Reading a Nanobody Interface on a PaaI Family Thioesterase

How can a protein grip a surface where greasy side chains lie beside charged groups and a strand's hydrogen-bonding backbone? A nanobody meets that problem on this bacterial PaaI family thioesterase. All structures and binding effects here are computed estimates that only experiments could confirm.

Target sequence: VSAEKCQLTLTVKDVHKQPYGLVHGGLNGVLIETACSLGANENVPENTFAVGIDLQVNHLRSVHDGSLTVIATPDHSGKTLQVWEAKIYNADHQLTSVGRCTLTNK

Starting nanobody: QVQLVESGGGLVQAGGSLRLSCAASGILDDFLYTAWYRQDPGKQRALVARITPLEIVQYDDSVKGRFTISRDNAKNTVHLQMNSLKPEDTAVYYCNAPDAETHEQYWGQGTQVTVSS

The predicted pose of the binder on its target:
Amino acid sequence: VSAEKCQLTLTVKDVHKQPYGLVHGGLNGVLIETACSLGANENVPENTFAVGIDLQVNHLRSVHDGSLTVIATPDHSGKTLQVWEAKIYNADHQLTSVGRCTLTNK
Amino acid sequence: QVQLVESGGGLVQAGGSLRLSCAASGILDDFLYTAWYRQDPGKQRALVARITPLEIVQYDDSVKGRFTISRDNAKNTVHLQMNSLKPEDTAVYYCNAPDAETHEQYWGQGTQVTVSS
């Protein structure tokens, strides 16, 4: 864990799935925004926090089971705004989603 | 008023295990996450592990494979299972949780973990 990289994991369980066994696409958004937000909050002064204001997600590959790893890295760390991008990989190291989050420092 | 109470610390031989618990006076889902931090003398607190309401987890690289963070929503408790302990794991461990709406940070008072060689 560092100010330049946030890596998170999730073990897929039934609660994450839609009917017919596929992981709900909205989970990609949750993973990406969570990783970007946690990373962004390592880059703020002690009395400040970063809050997401925009989220973009591309859903690239379906997921049924197993672990997901999300890795977020910063694109921009300014005084007022941060931009982070994130990628999600399945247990076979295949890219399943990409996204970007803009955050405002408050 | 939210309170976080840690327990489970103590003295253990290298290679042993401890299980830390953090009991919250409120509902765990009202926090953005619950985390364990450690503090070495003279240093800033450092993240050890974090878990969100959907069980998204994060670990410091030094503890991956040895420590497991988990939640018990029925008891509003978060646990840190610490296996294969090393003398380097000796520190005060703190439970932390920010409020989901206000981002107000709550901290426990800490529990000492001492790993002897």

Numbering is sequential along each chain, without any antibody scheme. Every mutation is in the binder, whose variable loops are CDR1, CDR2 and CDR3. Each design is built on and compared with the baseline, the best design so far.

In CDR2, Leu54 makes a backbone hydrogen bond with target His16, and Ile56 rests against target Leu8, Leu31 and Thr34. What's the verdict on p.Leu54Glu with p.Ile56Ala? Favourable: predicted binding improves, and both mutations enter the baseline. Glu54 keeps the hydrogen bond and adds contact with target Leu27 and Val30, perhaps through its methylene groups. Ala56 retains Leu8, and binder Gln58 gains a hydrogen bond to the target's Gln7 backbone. The smaller residue may let the loop settle closer, but neither mutation is tested alone.

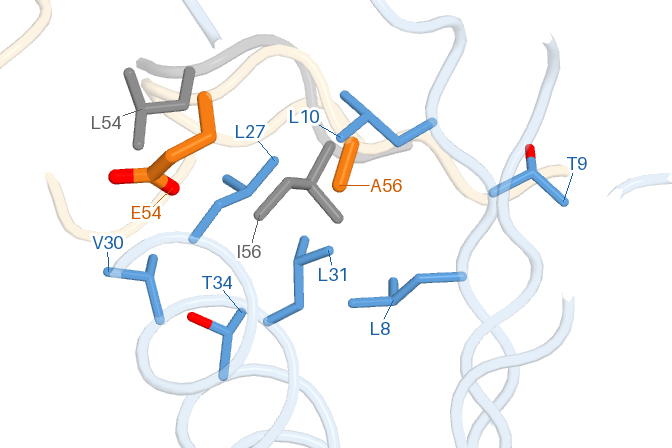
p.Leu54Glu and p.Ile56Ala near target Leu8, Leu27, Val30, Leu31 and Thr34, with old side chains gray, new ones orange and target residues blue. Only one of the repeated predictions is pictured each time, with dashes for its possible hydrogen bonds; the text follows the consensus of the predictions, so the two can differ.

Glu54 now touches target His16, Leu27 and Val30, while Thr102 in CDR3 grazes target Phe49. Were the binder to carry p.Glu54Gly and p.Thr102Ala, how would it fare? Likely far worse than the baseline. No reliable bound arrangement emerges. Glycine removes a packing side chain and may loosen the loop, though Ala102 could also contribute.

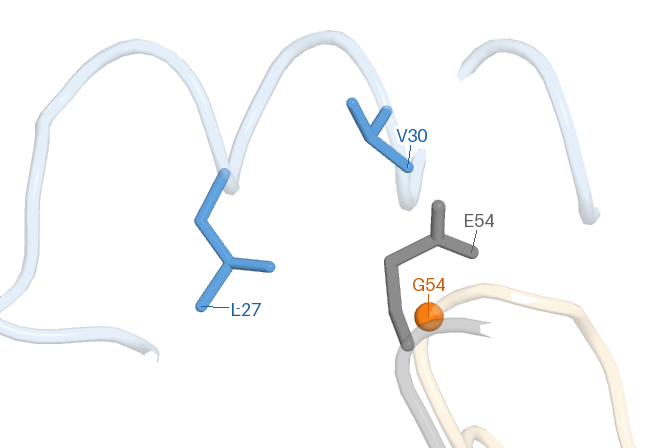
p.Glu54Gly beside target Leu27 and Val30.

Next to Glu54 and its three partners, binder Glu55 forms a salt bridge with target Lys13. Is binding worse or better with p.Glu54Asp and p.Glu55Asp? Worse, by prediction. The backbone hydrogen bond and salt bridge survive, but Asp54 misses target Leu27 and Val30. Since both charges are conserved, shorter reach is the likely cost.

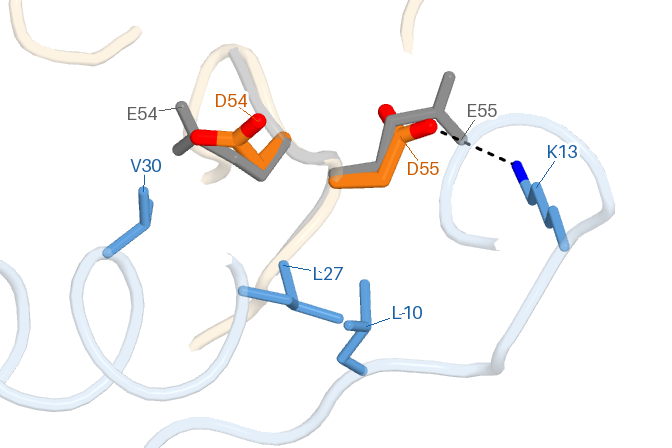
p.Glu54Asp and p.Glu55Asp with target Leu10, Lys13, Leu27 and Val30.

Tyr33 in CDR1 leans on target Leu38, and Gln58 in CDR2 meets target Val1, Leu8 and the Gln7 backbone. Can you tell whether binding gets worse or better with p.Tyr33Asn and p.Gln58Arg? Much worse, most likely. The complex cannot be modelled with confidence. Losing a ring against leucine could be responsible, as could replacing a neutral amide with a long cation.

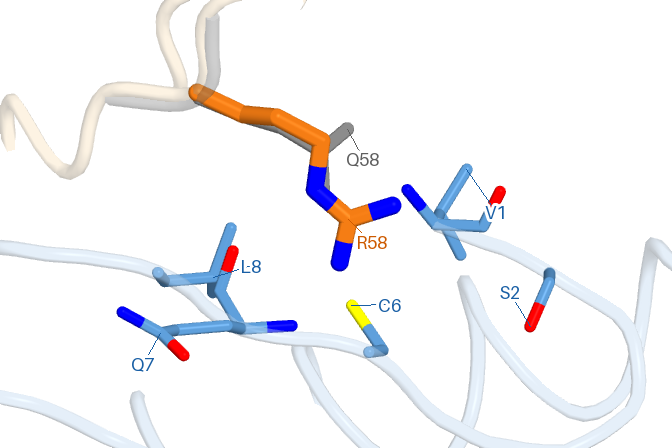
p.Gln58Arg overlaid on the baseline pose, near target Val1, Gln7 and Leu8.

Ala56 touches target Leu8, which Gln58 also contacts along with Val1 and Gln7. What's the verdict on p.Ala56Val with p.Gln58Asp? Strongly unfavourable, with much weaker predicted binding. The binder finds no dependable position. Aspartate lacks the amide that can donate a hydrogen bond to backbone, making it a plausible culprit, but valine's share is unknown.

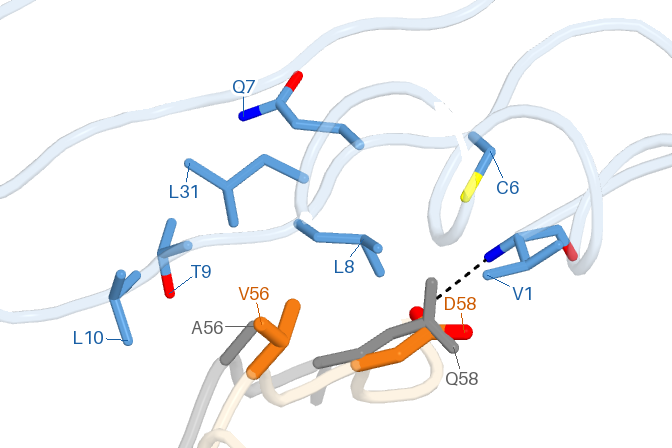
p.Ala56Val and p.Gln58Asp near target Gln7, Leu8, Leu10 and Leu31.

Arg50 in CDR2 lies against target Leu38, and His103 in CDR3 against target Phe49. How would a binder carrying p.Arg50Ile and p.His103Phe fare? Likely far worse. Ile50 still touches Leu38, but Phe103 meets target Val51 instead of Phe49. Binder Gln58 loses target Leu8, while framework Leu47 picks up target Val1. The greasier pair seems to shift the fit rather than tighten it.

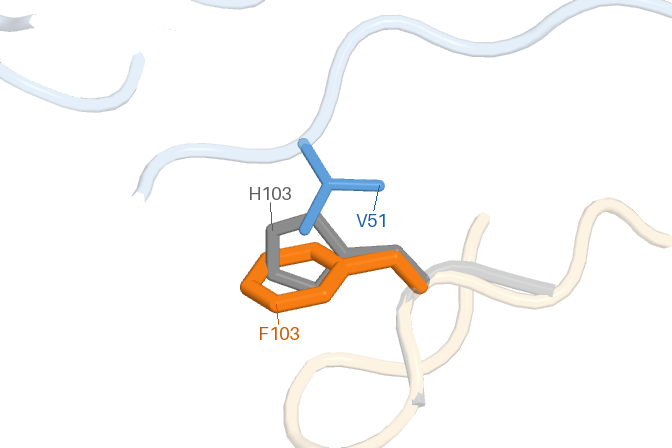
p.His103Phe beside target Val51, with the old binder overlaid on the new pose.

Near Arg50's contact with target Leu38, Thr52 in CDR2 just brushes target Thr34. Is binding worse or better with p.Arg50Gly and p.Thr52Val? Far worse, as modelled. Val52 packs against Thr34 and binder Leu47 reaches target Val1, but Gly50 makes no lasting contact and Gln58 loses its hydrogen bond. Arginine may help hold the neighbouring CDR2 residues in place, although its effect is not isolated.

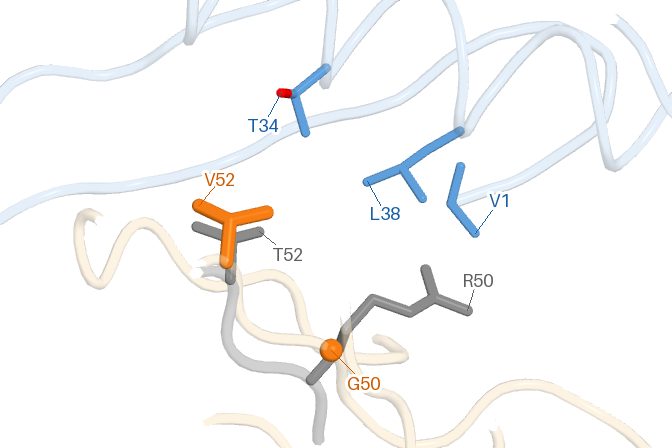
p.Arg50Gly and p.Thr52Val with target Val1, Thr34 and Leu38.

Glu54 hydrogen-bonds through backbone with target His16 and covers target Leu27 and Val30. Can you say whether p.Glu54Asn makes binding worse or better? Worse, most likely. Asn54 keeps His16 and Leu27 but loses Val30. Together with the aspartate design, this suggests that length matters here, though charge may also count.

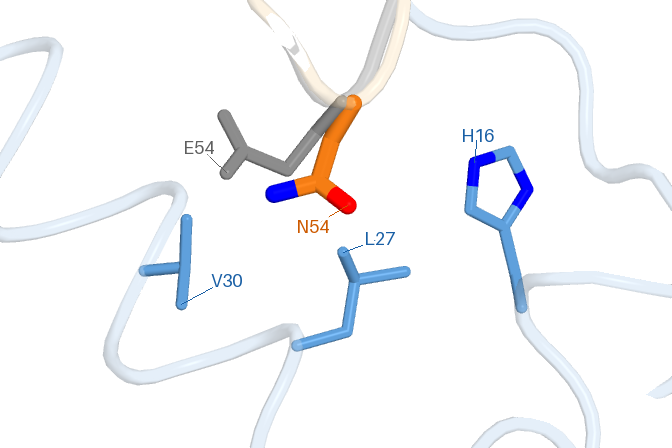
p.Glu54Asn with target His16, Leu27 and Val30.

Thr52 skims target Thr34, and Glu55 pairs with target Lys13. What's the verdict on p.Thr52Glu with p.Glu55Leu? Very unfavourable, with predicted binding falling sharply. No trustworthy complex results. Leucine cannot form the salt bridge, and Glu52 brings a larger, charged group near target leucines, so either could be at fault.

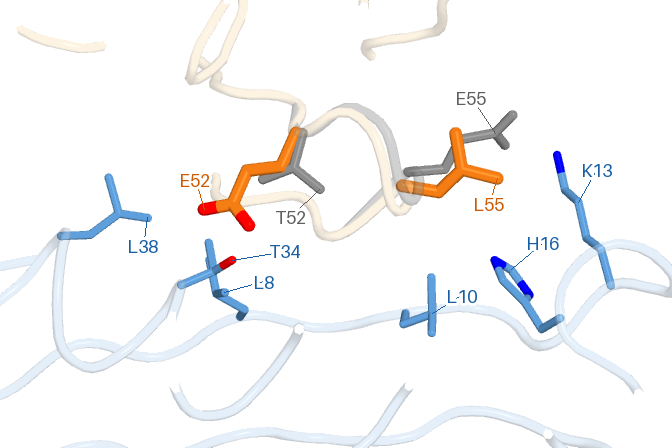
p.Thr52Glu and p.Glu55Leu overlaid on the baseline pose, near target Lys13, Thr34 and Leu38.

Ala56 places its methyl group against target Leu8. Were the binder to carry p.Ala56Arg, how would it compare? Likely far worse than the baseline. Its placement on the target becomes uncertain, probably because a bulky, charged side chain is hard to bury among leucines.

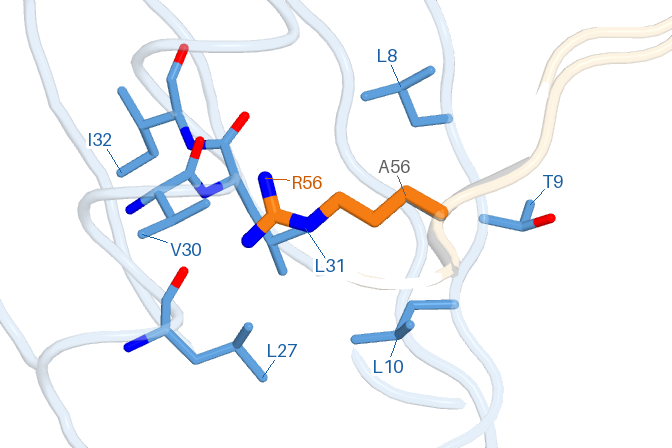
p.Ala56Arg overlaid on the baseline pose, near target Leu8, Leu10, Leu27 and Leu31.

Beside Ala56 and its target Leu8 contact, Val57 in CDR2 packs against target Thr9 and shares a backbone-to-backbone hydrogen bond with it. Is binding worse or better with p.Ala56Met and p.Val57His? Worse, by prediction. Met56 reaches target Leu8, Leu10, Leu31 and Thr34, while His57 keeps only the hydrogen bond. Binder Arg50 loses target Leu38, and Glu54 loses target His16 and Leu27. Extra bulk at position 56 may prop the surrounding interface open.

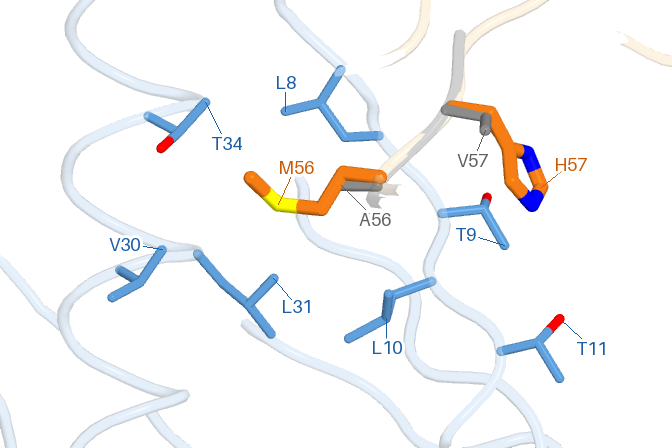
p.Ala56Met and p.Val57His with target Leu8, Thr9, Leu10, Leu31 and Thr34.

Arg50 rests on target Leu38, and Val57 holds target Thr9 by backbone and side chain. Can you tell which way binding goes with p.Arg50Tyr and p.Val57Asn? It most likely gets much worse. Tyr50 keeps Leu38 and takes over target Val1, Leu8 and the Gln7 hydrogen bond from binder Gln58. Asn57 retains only its backbone bond. Binder Tyr37, Leu47 and His103 gain contacts with target Glu42, Val1 and Val51, respectively, but these apparently cannot repay the displaced glutamine and lost Thr9 packing.

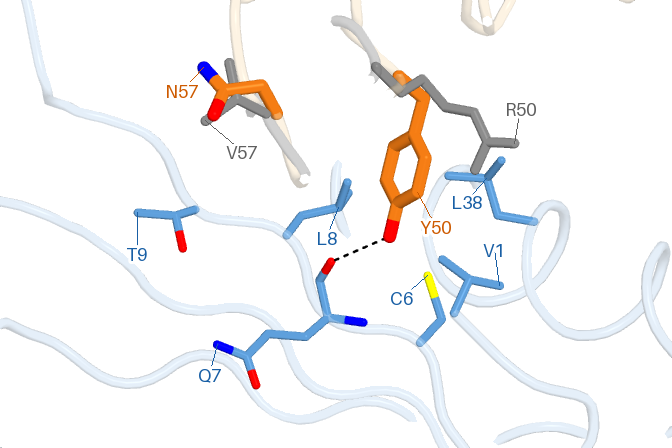
p.Arg50Tyr and p.Val57Asn with target Val1, Gln7, Leu8, Thr9 and Leu38.

Ala56 contacts target Leu8, just before the binder's backbone pairs with target Thr9. What's the verdict on p.Ala56Pro? Strongly unfavourable, with far weaker binding expected. No convincing bound structure appears. Proline's ring restricts the backbone and may distort that pairing.

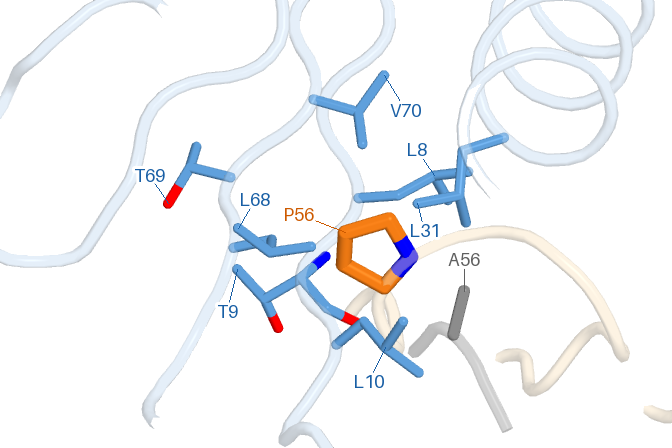
p.Ala56Pro overlaid on the baseline pose, near target Leu8, Thr9, Leu10 and Leu31.

Thr52 makes only glancing contact with target Thr34. How would the binder fare with p.Thr52Tyr? Likely far worse. The prediction settles on no reliable complex. Light contact need not mean spare room, and the ring probably crowds the target helix or the binder's own loop.

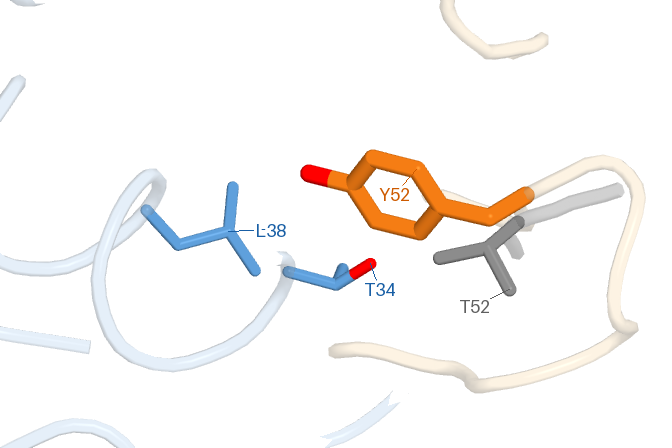
p.Thr52Tyr beside target Thr34 and Leu38.

Val57 both packs against target Thr9 and hydrogen-bonds to its backbone. Is binding worse or better with p.Val57Phe? Better, by prediction, and Phe57 joins the baseline. Both interactions persist, while binder Gln58 lets go of target Val1. These contacts do not explain the gain, though a broad nonpolar ring may cover the strand more fully.

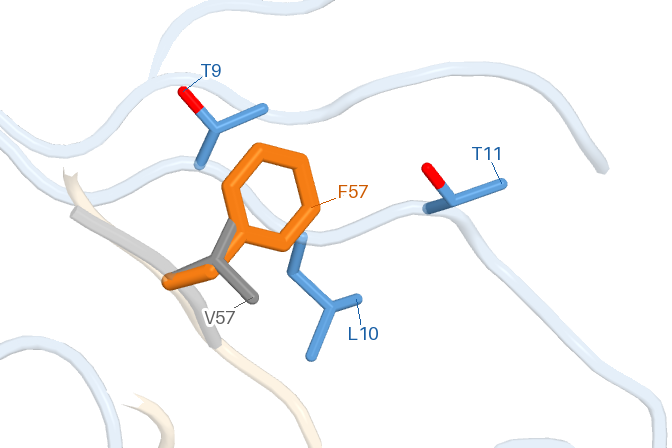
p.Val57Phe with target Thr9, Leu10 and Thr11.

Tyr33 leans on target Leu38, whereas Ala100 in CDR3 has no persistent target partner. Can you tell whether binding gets worse or better with p.Tyr33His and p.Ala100Lys? Better, most likely, and both mutations are carried forward. His33 keeps a ring against Leu38, and Lys100 makes no regular contact. The contacts offer no explanation, and neither mutation can claim the credit alone.

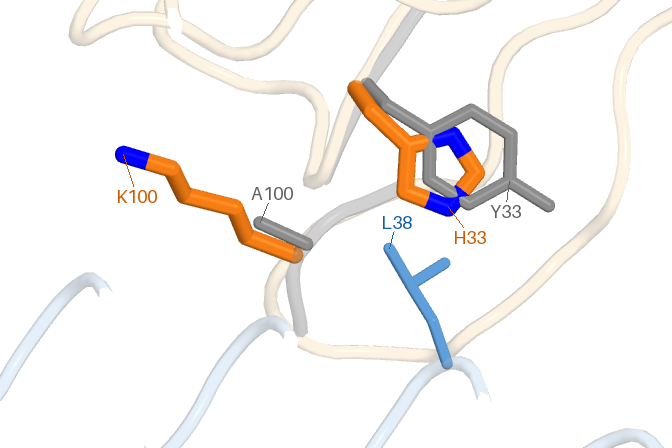
p.Tyr33His and p.Ala100Lys, with target Leu38.

Glu55 bridges to target Lys13, and Phe57 packs and hydrogen-bonds with target Thr9. What's the verdict on p.Glu55Thr with p.Phe57Leu? Unfavourable, with weaker predicted binding. Thr55 only grazes target Thr9, Leu10 and His16, and Leu57 keeps just the backbone bond. Binder Gln58 regains target Val1, but Ala56 loses a baseline contact with target Leu10. The missing salt bridge and Thr9 packing probably both count.

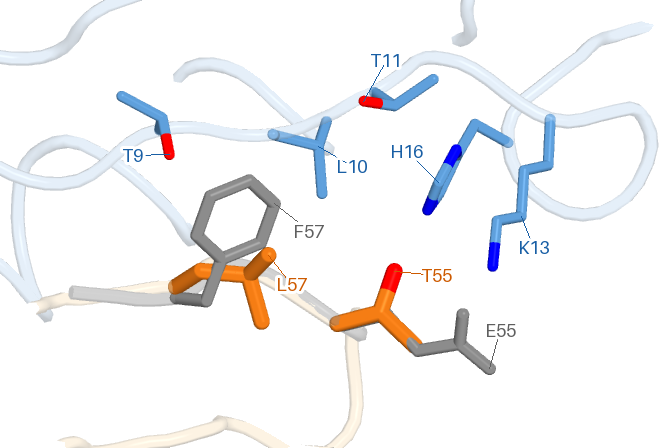
p.Glu55Thr and p.Phe57Leu with target Thr9, Leu10, Lys13 and His16.

The best design overall carries p.Tyr33His, p.Leu54Glu, p.Ile56Ala, p.Val57Phe and p.Ala100Lys. Its interface is modelled confidently, and its predicted binding is far better than the starting nanobody's.

Final sequence: QVQLVESGGGLVQAGGSLRLSCAASGILDDFLHTAWYRQDPGKQRALVARITPEEAFQYDDSVKGRFTISRDNAKNTVHLQMNSLKPEDTAVYYCNAPDKETHEQYWGQGTQVTVSS

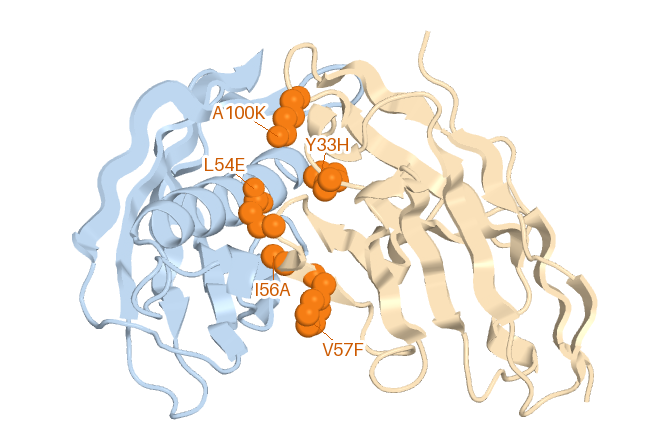
The whole final complex, with the target pale blue, the binder pale orange and side chains that differ from the start as orange spheres.

For this target, the predictions favour an interface carried by CDR2. They prefer Glu54, long enough to reach target Leu27 and Val30, an acid at 55 for target Lys13, and small, nonpolar Ala56 against target Leu8 and Leu10. Phe57 covers target Thr9 while pairing with its backbone, and Gln58 hydrogen-bonds to target Gln7. Around this core, the preferred design has Arg50 and a ring at 33 on target Leu38, and His103 on target Phe49, though these positions are only tested in pairs.

The predictions argue against shortening position 54, placing arginine or proline at 56, or putting a large side chain at 52. Designs that give up the salt bridge or Gln58's hydrogen bond also fare worse, even when they gain contacts elsewhere.